# Design review: a nanobody against a DUF1893 domain-containing protein

## The target and its site

The target is a bacterial DUF1893 domain-containing protein, and the sequence used may be only one domain of it. The binder is a nanobody. All structures and outcomes below were computed, not measured, so real binding could differ from what the models predicted. Residues in both chains are numbered sequentially along the sequence shown, not by an antibody scheme.

Target sequence: MDHLQEAVRKLSETDATFVAVNNDRIIESHERGIAPILTLLLTEPEALRGASVADKVIGKAAALLLIYAGVDHLHAKTISEHAVSVLSEHPVSYSFGQKVPFIVNRKGDGICPMEKQVLNITDPKKAFEILRVGMEL

Starting binder sequence: QVQLQESGGGLVQAGGSLRLSCAASGSISSIIAMGWYRQAPGKQRELVAVIARGWTEYADSVKGRFTISRDNAKNTVYLQMDSLRPEDTAVYYCNAWSSPDDPAQYWGQGTQVTVSS

Backbone model:
């Protein structure tokens, strides 16, 4: 079973929101949003390099962080149009269950604040620098 | 269930204008966003514009020419299309979606817009 198929299987069979698989490691998280990705980038910067990732929801912020982390393959249960736009400009392979116009905020009535911060950003490194500031507080 | 009914399509000369309407009915209280997609013959369906509370967005190809708006009292979304070009020719579909945790998407039947030179 390839790493992406394993990540997707774990995501569907457990309560995890994020699963990453590489050669000798499976990383699961139940936290929402971009927190699993940011935490790994801040504490284990190389953990996601070359990994296969399955995530329940991938917006532009998550996509840019995963590109910055060096992920090779990803699958999203739900992906945003903004995420597809940036992923299509990079060599990462991706698939999804459904595509939505944008990622909503927690209240369900507008765009997610993390998505707003990166709407005009195309450089993954710049996205990481901006998003890490909000996370470190 | 949500039903979407588009209207306002038709034939228009290049440089002209059209206003599309999309009326939502049924179980509409869970709808968080509405928008317009379009599909030209032989092309994939593409996002044109989307509106939600405090948020609007447009495809780059229509920015400055198209305006999306919503009348909450009528549960109707409008797409004002100005400075129309032959490449805007497509079937325009209204789209609505609900619930951020497990989104349901609804589609209208489409309305034809044809822009002649």

The site combines a helix bearing Glu81 and His82, a strand running through Gln98, Lys99 and Val100, and loops that include Pro101, Phe102, Val104 and Asp109. It is therefore largely nonpolar, with polar groups around it. In the starting model, binder residues Ala52 and Trp55 in CDR2 and Trp97 in CDR3 met Phe102, while Gln105 in CDR3 hydrogen-bonded along the strand.

## CDR2 over Phe102, and its CDR3 neighbours

The first variant carried A52L, in CDR2. Its grip on the target was predicted to tighten greatly. Ala52 had touched only Phe102; Leu52 reached Phe102, Val104, Asp109 and Gly110. The likely reason is the larger nonpolar side chain, which covers more of this surface. Tyr37 lost its hydrogen bond to Glu81, evidently an affordable loss. A52L was kept, giving a new parent sequence.

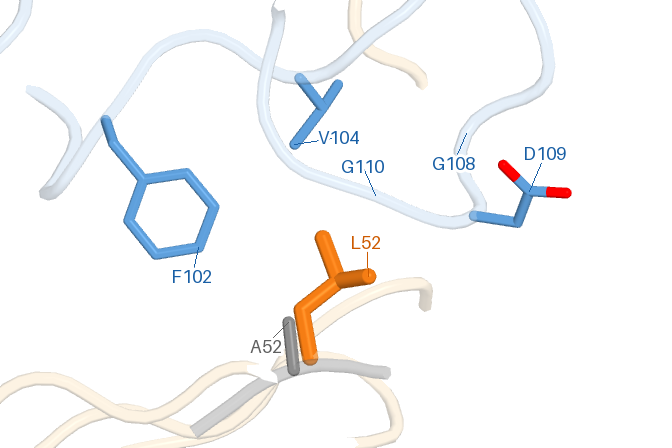
A52L in close-up, with the old side chain gray, the new one orange, and target residues Phe102, Val104, Gly108, Asp109 and Gly110 blue. Here and below, any dashes link polar atoms that lie close in one sampled model; only those that persist from model to model count as bonds in the text.

The next variant combined V50T in CDR2 with W97Y, P100S and D101E in CDR3. With these mutations, recognition of the target was predicted to deteriorate severely. In the parent, Val50 and Trp97 both lay against Pro101 and Phe102, Pro100 met Val104, Asn105 and Gly108, and Asp101 formed a salt bridge with the target's Arg32. The variant could not be placed reliably, so its own contacts are unknown. Added polarity against nonpolar residues may have contributed, but the four mutations cannot be separated. The parent stayed.

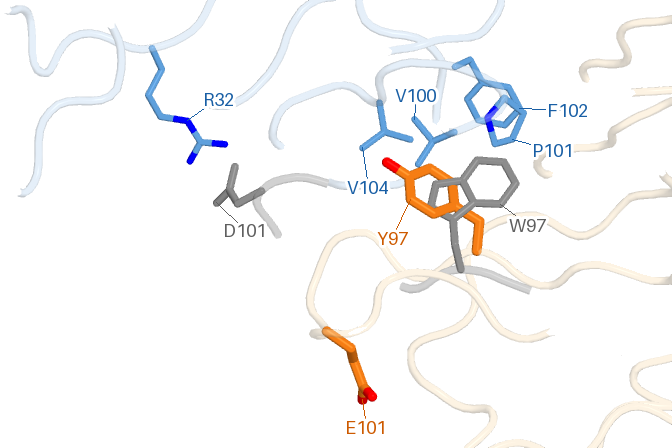
W97Y and D101E beside target residues Arg32, Val100, Pro101, Phe102 and Val104.

W55Y was then tested alone in CDR2. The interaction was predicted to be essentially undisturbed. Trp55 had touched Phe102, Ile111, Lys116 and Leu119; Tyr55 kept the first two and gave up the others. Presumably the smaller aromatic ring still covered enough of the surface. The parent was not replaced.

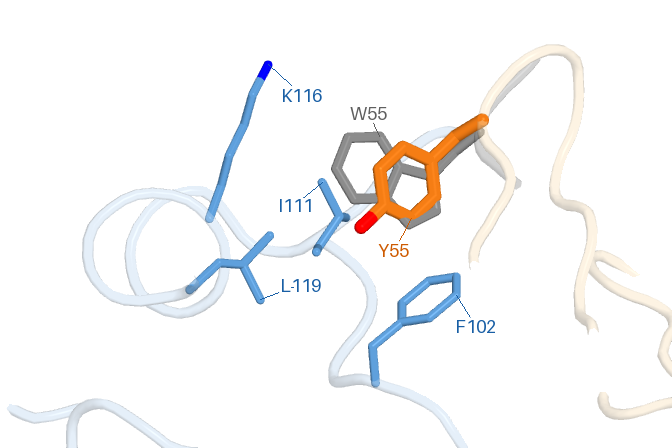
W55Y beside target residues Phe102, Ile111, Lys116 and Leu119.

## Across the three loops

The same W55Y mutation returned with I32V in CDR1, G54D in CDR2 and W97F in CDR3. Together they were predicted to make a stronger binder, by a plain margin. Val32 kept the contacts of Ile32 with Val104 and Gly108, and Phe97 kept Pro101 and Phe102 while adding Val104. Position 54 had no steady contact before or after. Elsewhere, Tyr37 regained its hydrogen bond to Glu81. Since W55Y alone had changed little, the gain probably came from the other mutations or from the combination. All four were carried forward.

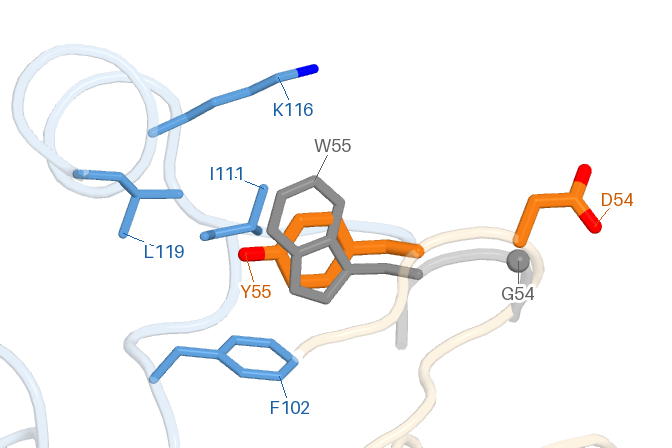
W55Y and G54D beside target residues Phe102, Ile111, Lys116 and Leu119.

A variant with T56I in CDR2 and S99G in CDR3 was built from this parent. Toward the target, it was predicted to be the stronger binder, again by a plain margin. Neither position touched the target steadily before or after, and Glu57 lost its packing against His82, so the contacts do not explain the gain. Both mutations were kept.

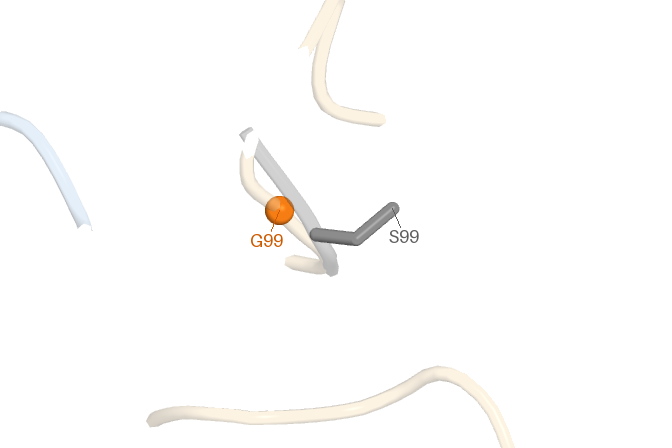
S99G in CDR3, with no target residue close enough to be drawn.

## The polar edge: His82 and the strand

E57I in CDR2 and Q105T in CDR3 were made together. The variant's grip was predicted to loosen greatly. Glu57 had hydrogen-bonded to His82, while the side chain of Gln105 had bonded to Gln98 and to the backbone of Lys99, and packed against Val100. No trustworthy pose emerged for the variant. One plausible cause is that isoleucine's side chain cannot hydrogen-bond, though Q105T may matter as much. The parent was retained.

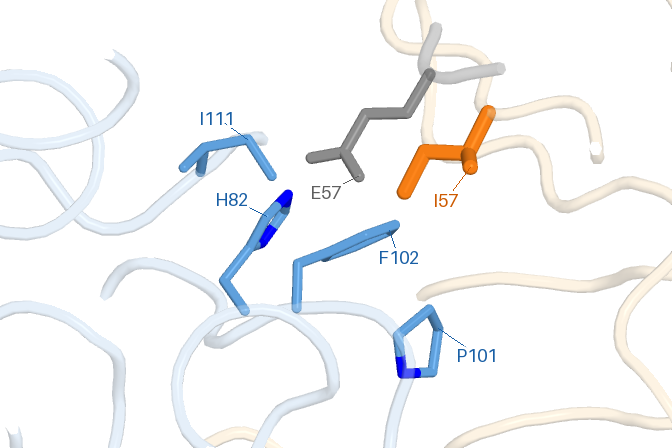
E57I beside target residues His82, Pro101, Phe102 and Ile111.

Next came V50L and E57D in CDR2 with N95L and Q105W in CDR3. Recognition was predicted to deteriorate severely. The binder shifted on the target. Leu50 kept Phe102 but lost Pro101, Asp57 exchanged its bond to His82 for packing on Leu119, and Leu95 settled on Pro101, which Asn95 had only grazed. Trp105 lay on Pro101 and Val104, without Gln105's hydrogen bonds to the strand. Tryptophan's bulk may have helped displace the binder, but no single mutation can be blamed. The parent stood.

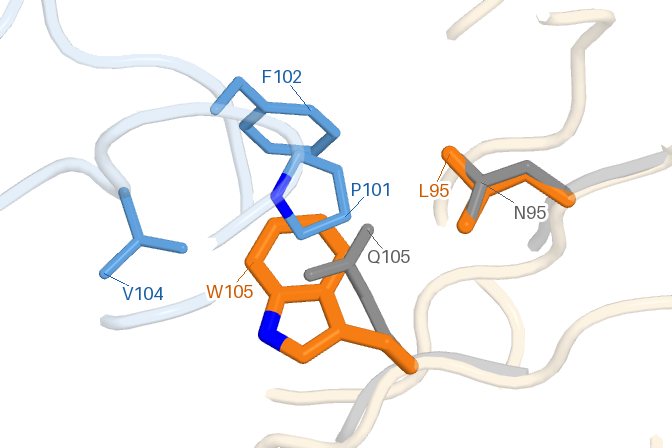
Q105W and N95L beside target residues Pro101, Phe102 and Val104, with the old binder laid onto the new pose.

## Around Asp109 and the Val104 loop

R53E in CDR2 was paired with P100D in CDR3. The interaction was predicted to be about as strong as before. Glu53 still packed against Asp109, as Arg53 had, whereas Asp100 lost all of Pro100's contacts with Val104, Asn105 and Arg106. Placing an acid beside Asp109 would normally look unfavourable, and the contacts do not show why the pair was tolerated. Neither mutation was adopted.

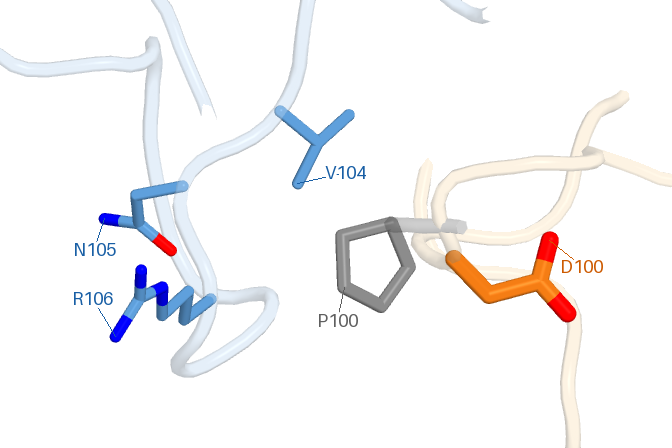
P100D beside target residues Val104, Asn105 and Arg106.

R53L was tried alone at the same CDR2 position. The result was predicted to bind much like the parent sequence. Leu53 kept the contact with Asp109, and Tyr37 additionally packed on Glu81. This suggests that a positive charge at position 53 is not essential. The parent did not change.

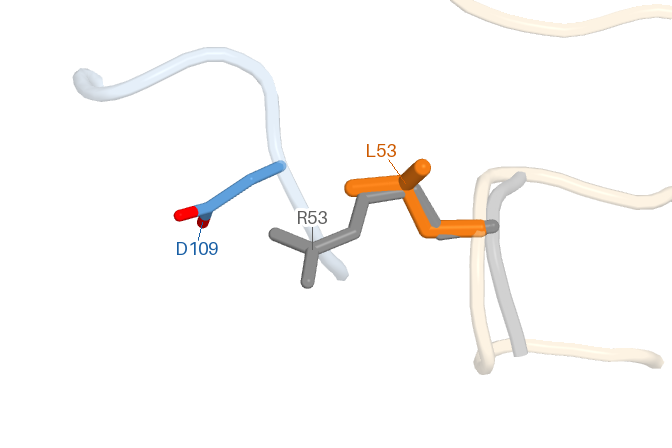
R53L beside target residue Asp109.

## CDR3 at Phe102, with CDR1 and the strand

The next variant joined A33M in CDR1 to F97K in CDR3. Toward the target, it was predicted to be by far the weaker binder. Ala33 had only grazed Phe102, but Phe97 had packed on Pro101, Phe102 and Val104. The variant's placement was too uncertain to read. Lysine's charge probably suits that nonpolar surface poorly, though A33M could also have contributed. The parent remained.

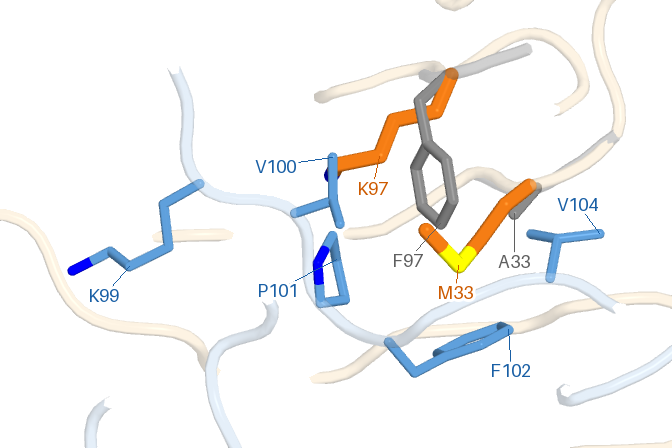
F97K and A33M beside target residues Lys99, Val100, Pro101, Phe102 and Val104, with the variant laid onto the parent's pose.

V32P in CDR1 was combined with N95G, P100A and P103T in CDR3. The variant's hold was predicted to loosen greatly. Pro32 lost Val104 and Gly108, Gly95 lost a marginal touch on Pro101, and Ala100 retained only a faint contact with Val104. Thr103 kept its backbone hydrogen bond to Gln98 and added one from its side chain, but lost Pro103's packing on Thr78. The shared loss of nonpolar contact is a reasonable explanation, without singling out a mutation. The parent was kept.

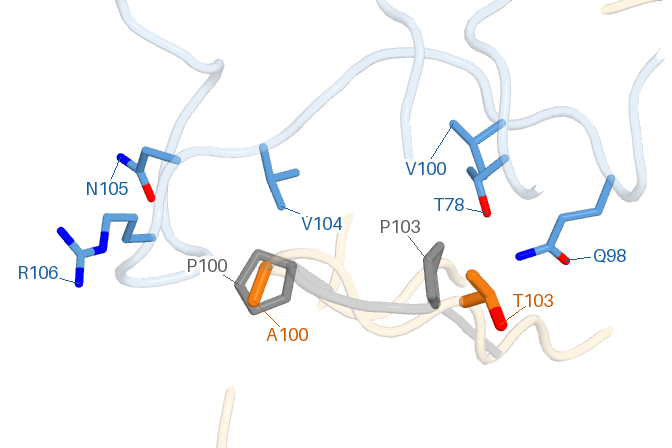
P103T and P100A beside target residues Thr78, Gln98, Val100, Val104, Asn105 and Arg106.

L52T in CDR2 was made with P103S in CDR3. Recognition was predicted to deteriorate severely. Leu52 had covered Phe102, Val104, Asp109 and Gly110, and Pro103 had packed on Thr78 while its backbone bonded to Gln98. The new arrangement could not be modelled dependably. Threonine's smaller, more polar side chain is a likely handicap at position 52, but P103S clouds the comparison. Neither mutation was carried forward.

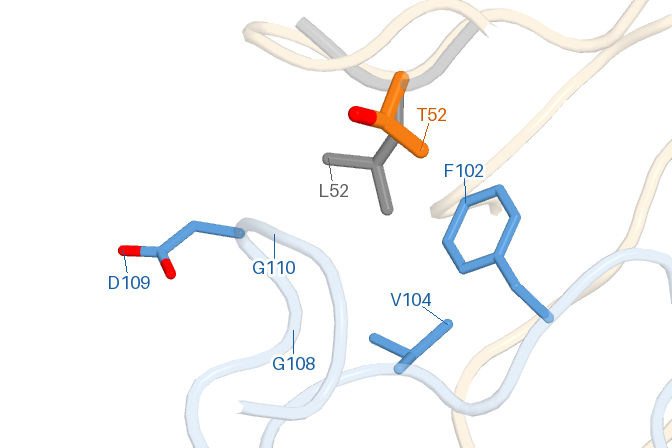
L52T beside target residues Phe102, Val104, Gly108, Asp109 and Gly110, with the variant laid onto the parent's pose.

F97Y and S98T, both in CDR3, followed. The interaction was predicted to be severely undermined. Tyr97 touched Val100, Pro101 and Val104, and its side chain hydrogen-bonded to the backbone of Phe102, but it lost Phe97's packing on Phe102. Position 98 had no steady contact in either form. Tyr37 also lost its bond to Glu81. The added polar hydroxyl may have cost more than its new bond returned. The parent held.

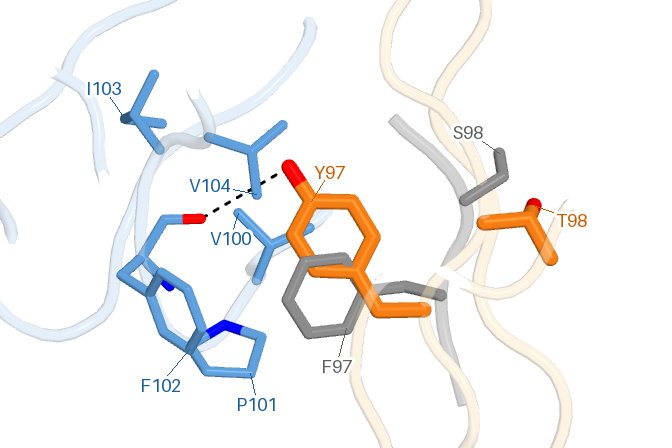
F97Y and S98T beside target residues Val100, Pro101, Phe102, Ile103 and Val104.

## Combined mutations across the loops

V32I in CDR1, V50A in CDR2, and N95D and P100L in CDR3 came together next. They were predicted to leave a far weaker binder. Ile32 only brushed Val104 and Gly108, and Leu100 spread faint contacts from Val104 to Gly108. Ala50 still met Pro101 and Phe102, Asp95 lost its slight touch on Pro101, and Gln105 lost its bond to Gln98. Alanine's smaller nonpolar surface may be part of the cause. The parent was unchanged.

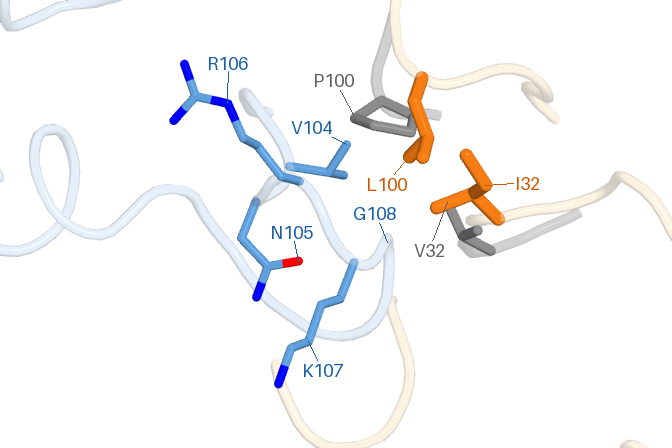
P100L and V32I beside target residues Val104, Asn105, Arg106, Lys107 and Gly108.

Another variant had L52F and R53Y in CDR2 with P103Q and Q105A in CDR3. It was predicted to be much the weaker binder. At stake were Leu52's broad nonpolar contact, Arg53's contact with Asp109, Pro103's with Thr78 and Gln98, and Gln105's hydrogen bonds. The model gave no dependable view of what replaced them. Alanine's side chain cannot form Gln105's bonds, a probable but not isolated cause. The parent stayed in place.

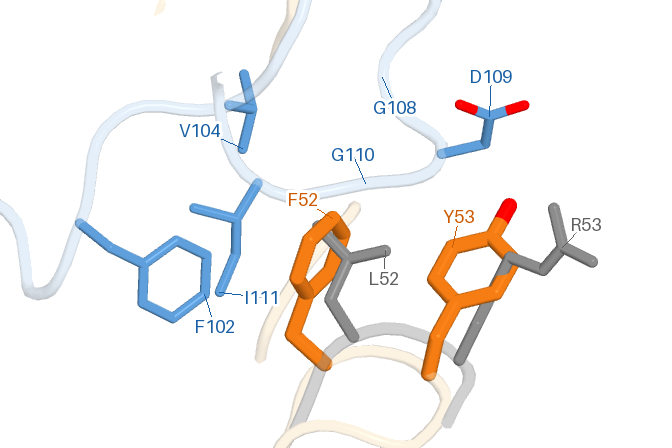
L52F and R53Y beside target residues Phe102, Val104, Gly108, Asp109, Gly110 and Ile111.

V32K in CDR1 and L52I in CDR2 were joined by N95D and F97Y in CDR3. The grip was predicted to loosen greatly. Val32, Leu52 and Phe97 had all met Val104, and Asn95 had barely reached Pro101; the new contacts could not be resolved. Lysine's charge near Val104 is one likely problem among four mutations. None was retained.

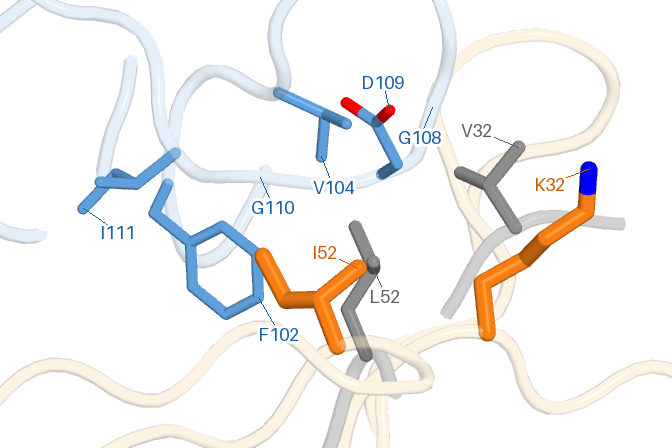
L52I and V32K beside target residues Phe102, Val104, Gly108, Asp109, Gly110 and Ile111.

V50I and Y55N in CDR2 accompanied F97L and P100E in CDR3. Recognition was predicted to deteriorate severely. Val50, Tyr55 and Phe97 had shared Phe102, while Pro100 had met Val104, Asn105 and Arg106. The pose was again unreliable. Y55N and F97L both remove an aromatic ring near Phe102, which may have hurt. The parent was preserved.

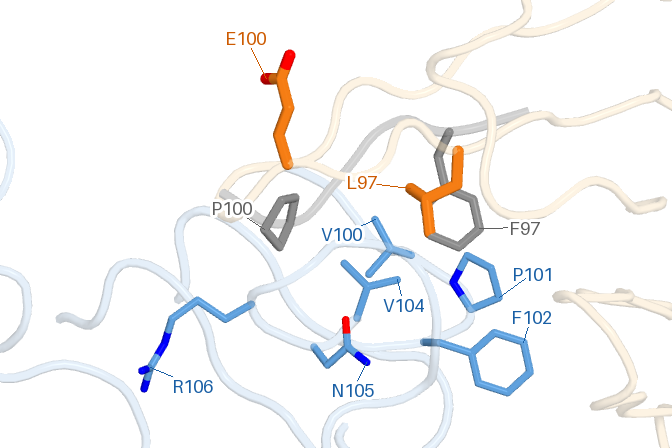
F97L and P100E beside target residues Val100, Pro101, Phe102, Val104, Asn105 and Arg106.

D54G in CDR2 was combined with F97Y, G99S and A104K in CDR3, restoring the starting residues at 54 and 99. The interaction was predicted to be severely undermined. Only Phe97 had steady target contacts, with Pro101, Phe102 and Val104, and the variant's pose was not trustworthy. Tyrosine's added polarity may again have counted against it, but the other mutations leave this open. The parent survived.

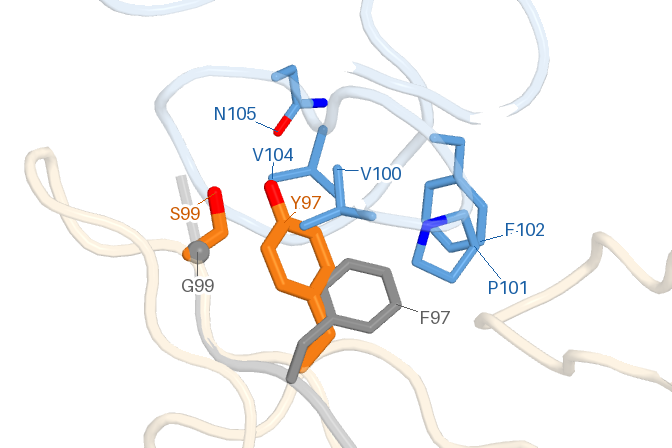
F97Y and G99S beside target residues Val100, Pro101, Phe102, Val104 and Asn105.

## The best design as a whole

The best design overall was the parent formed when T56I and S99G were added. It also carries A52L, I32V, G54D, W55Y and W97F, and was predicted to bind far better than the starting nanobody.

Final binder sequence: QVQLQESGGGLVQAGGSLRLSCAASGSISSIVAMGWYRQAPGKQRELVAVILRDYIEYADSVKGRFTISRDNAKNTVYLQMDSLRPEDTAVYYCNAFSGPDDPAQYWGQGTQVTVSS

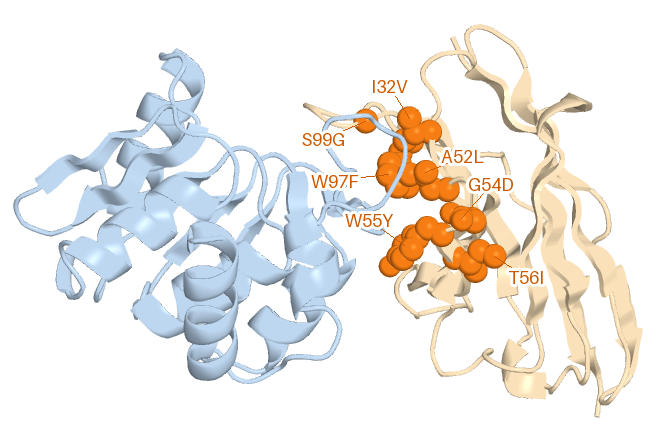
The whole final complex, with the target pale blue, the binder pale orange, and side chains that differ from the start shown as orange spheres.

## What this target wants from a binder

The predictions favor a nonpolar centre over Pro101, Phe102 and Val104. Leucine at position 52 has the clearest support, because A52L was tested alone; threonine, phenylalanine and isoleucine there appeared only in weaker combinations. Position 97 favors phenylalanine, while tyrosine, lysine and leucine all came in losing groups. Valine is the safest choice at 50, and probably at 32. Position 55 accepts tryptophan or tyrosine, so an aromatic side chain seems suitable.

At the polar edge, the predictions favor keeping Glu57 for His82 and Gln105 for the strand, along with Pro103 beside Thr78 and Gln98. Every replacement at these three positions fell in a much weaker combination, though none was tested alone.

Position 53 is more forgiving: leucine alone was neutral, as was glutamate paired with P100D. That pair also suggests that Pro100's contacts can be spared, although other changes at 100 sat in losing groups. The gains that arrived with changes at 54, 56 and 99 have no explanation in direct contacts, so those residues are best kept without building a rule on them. Above all, the predictions advise against placing charge or extra polarity on the Phe102 surface, and against altering several contact residues at once.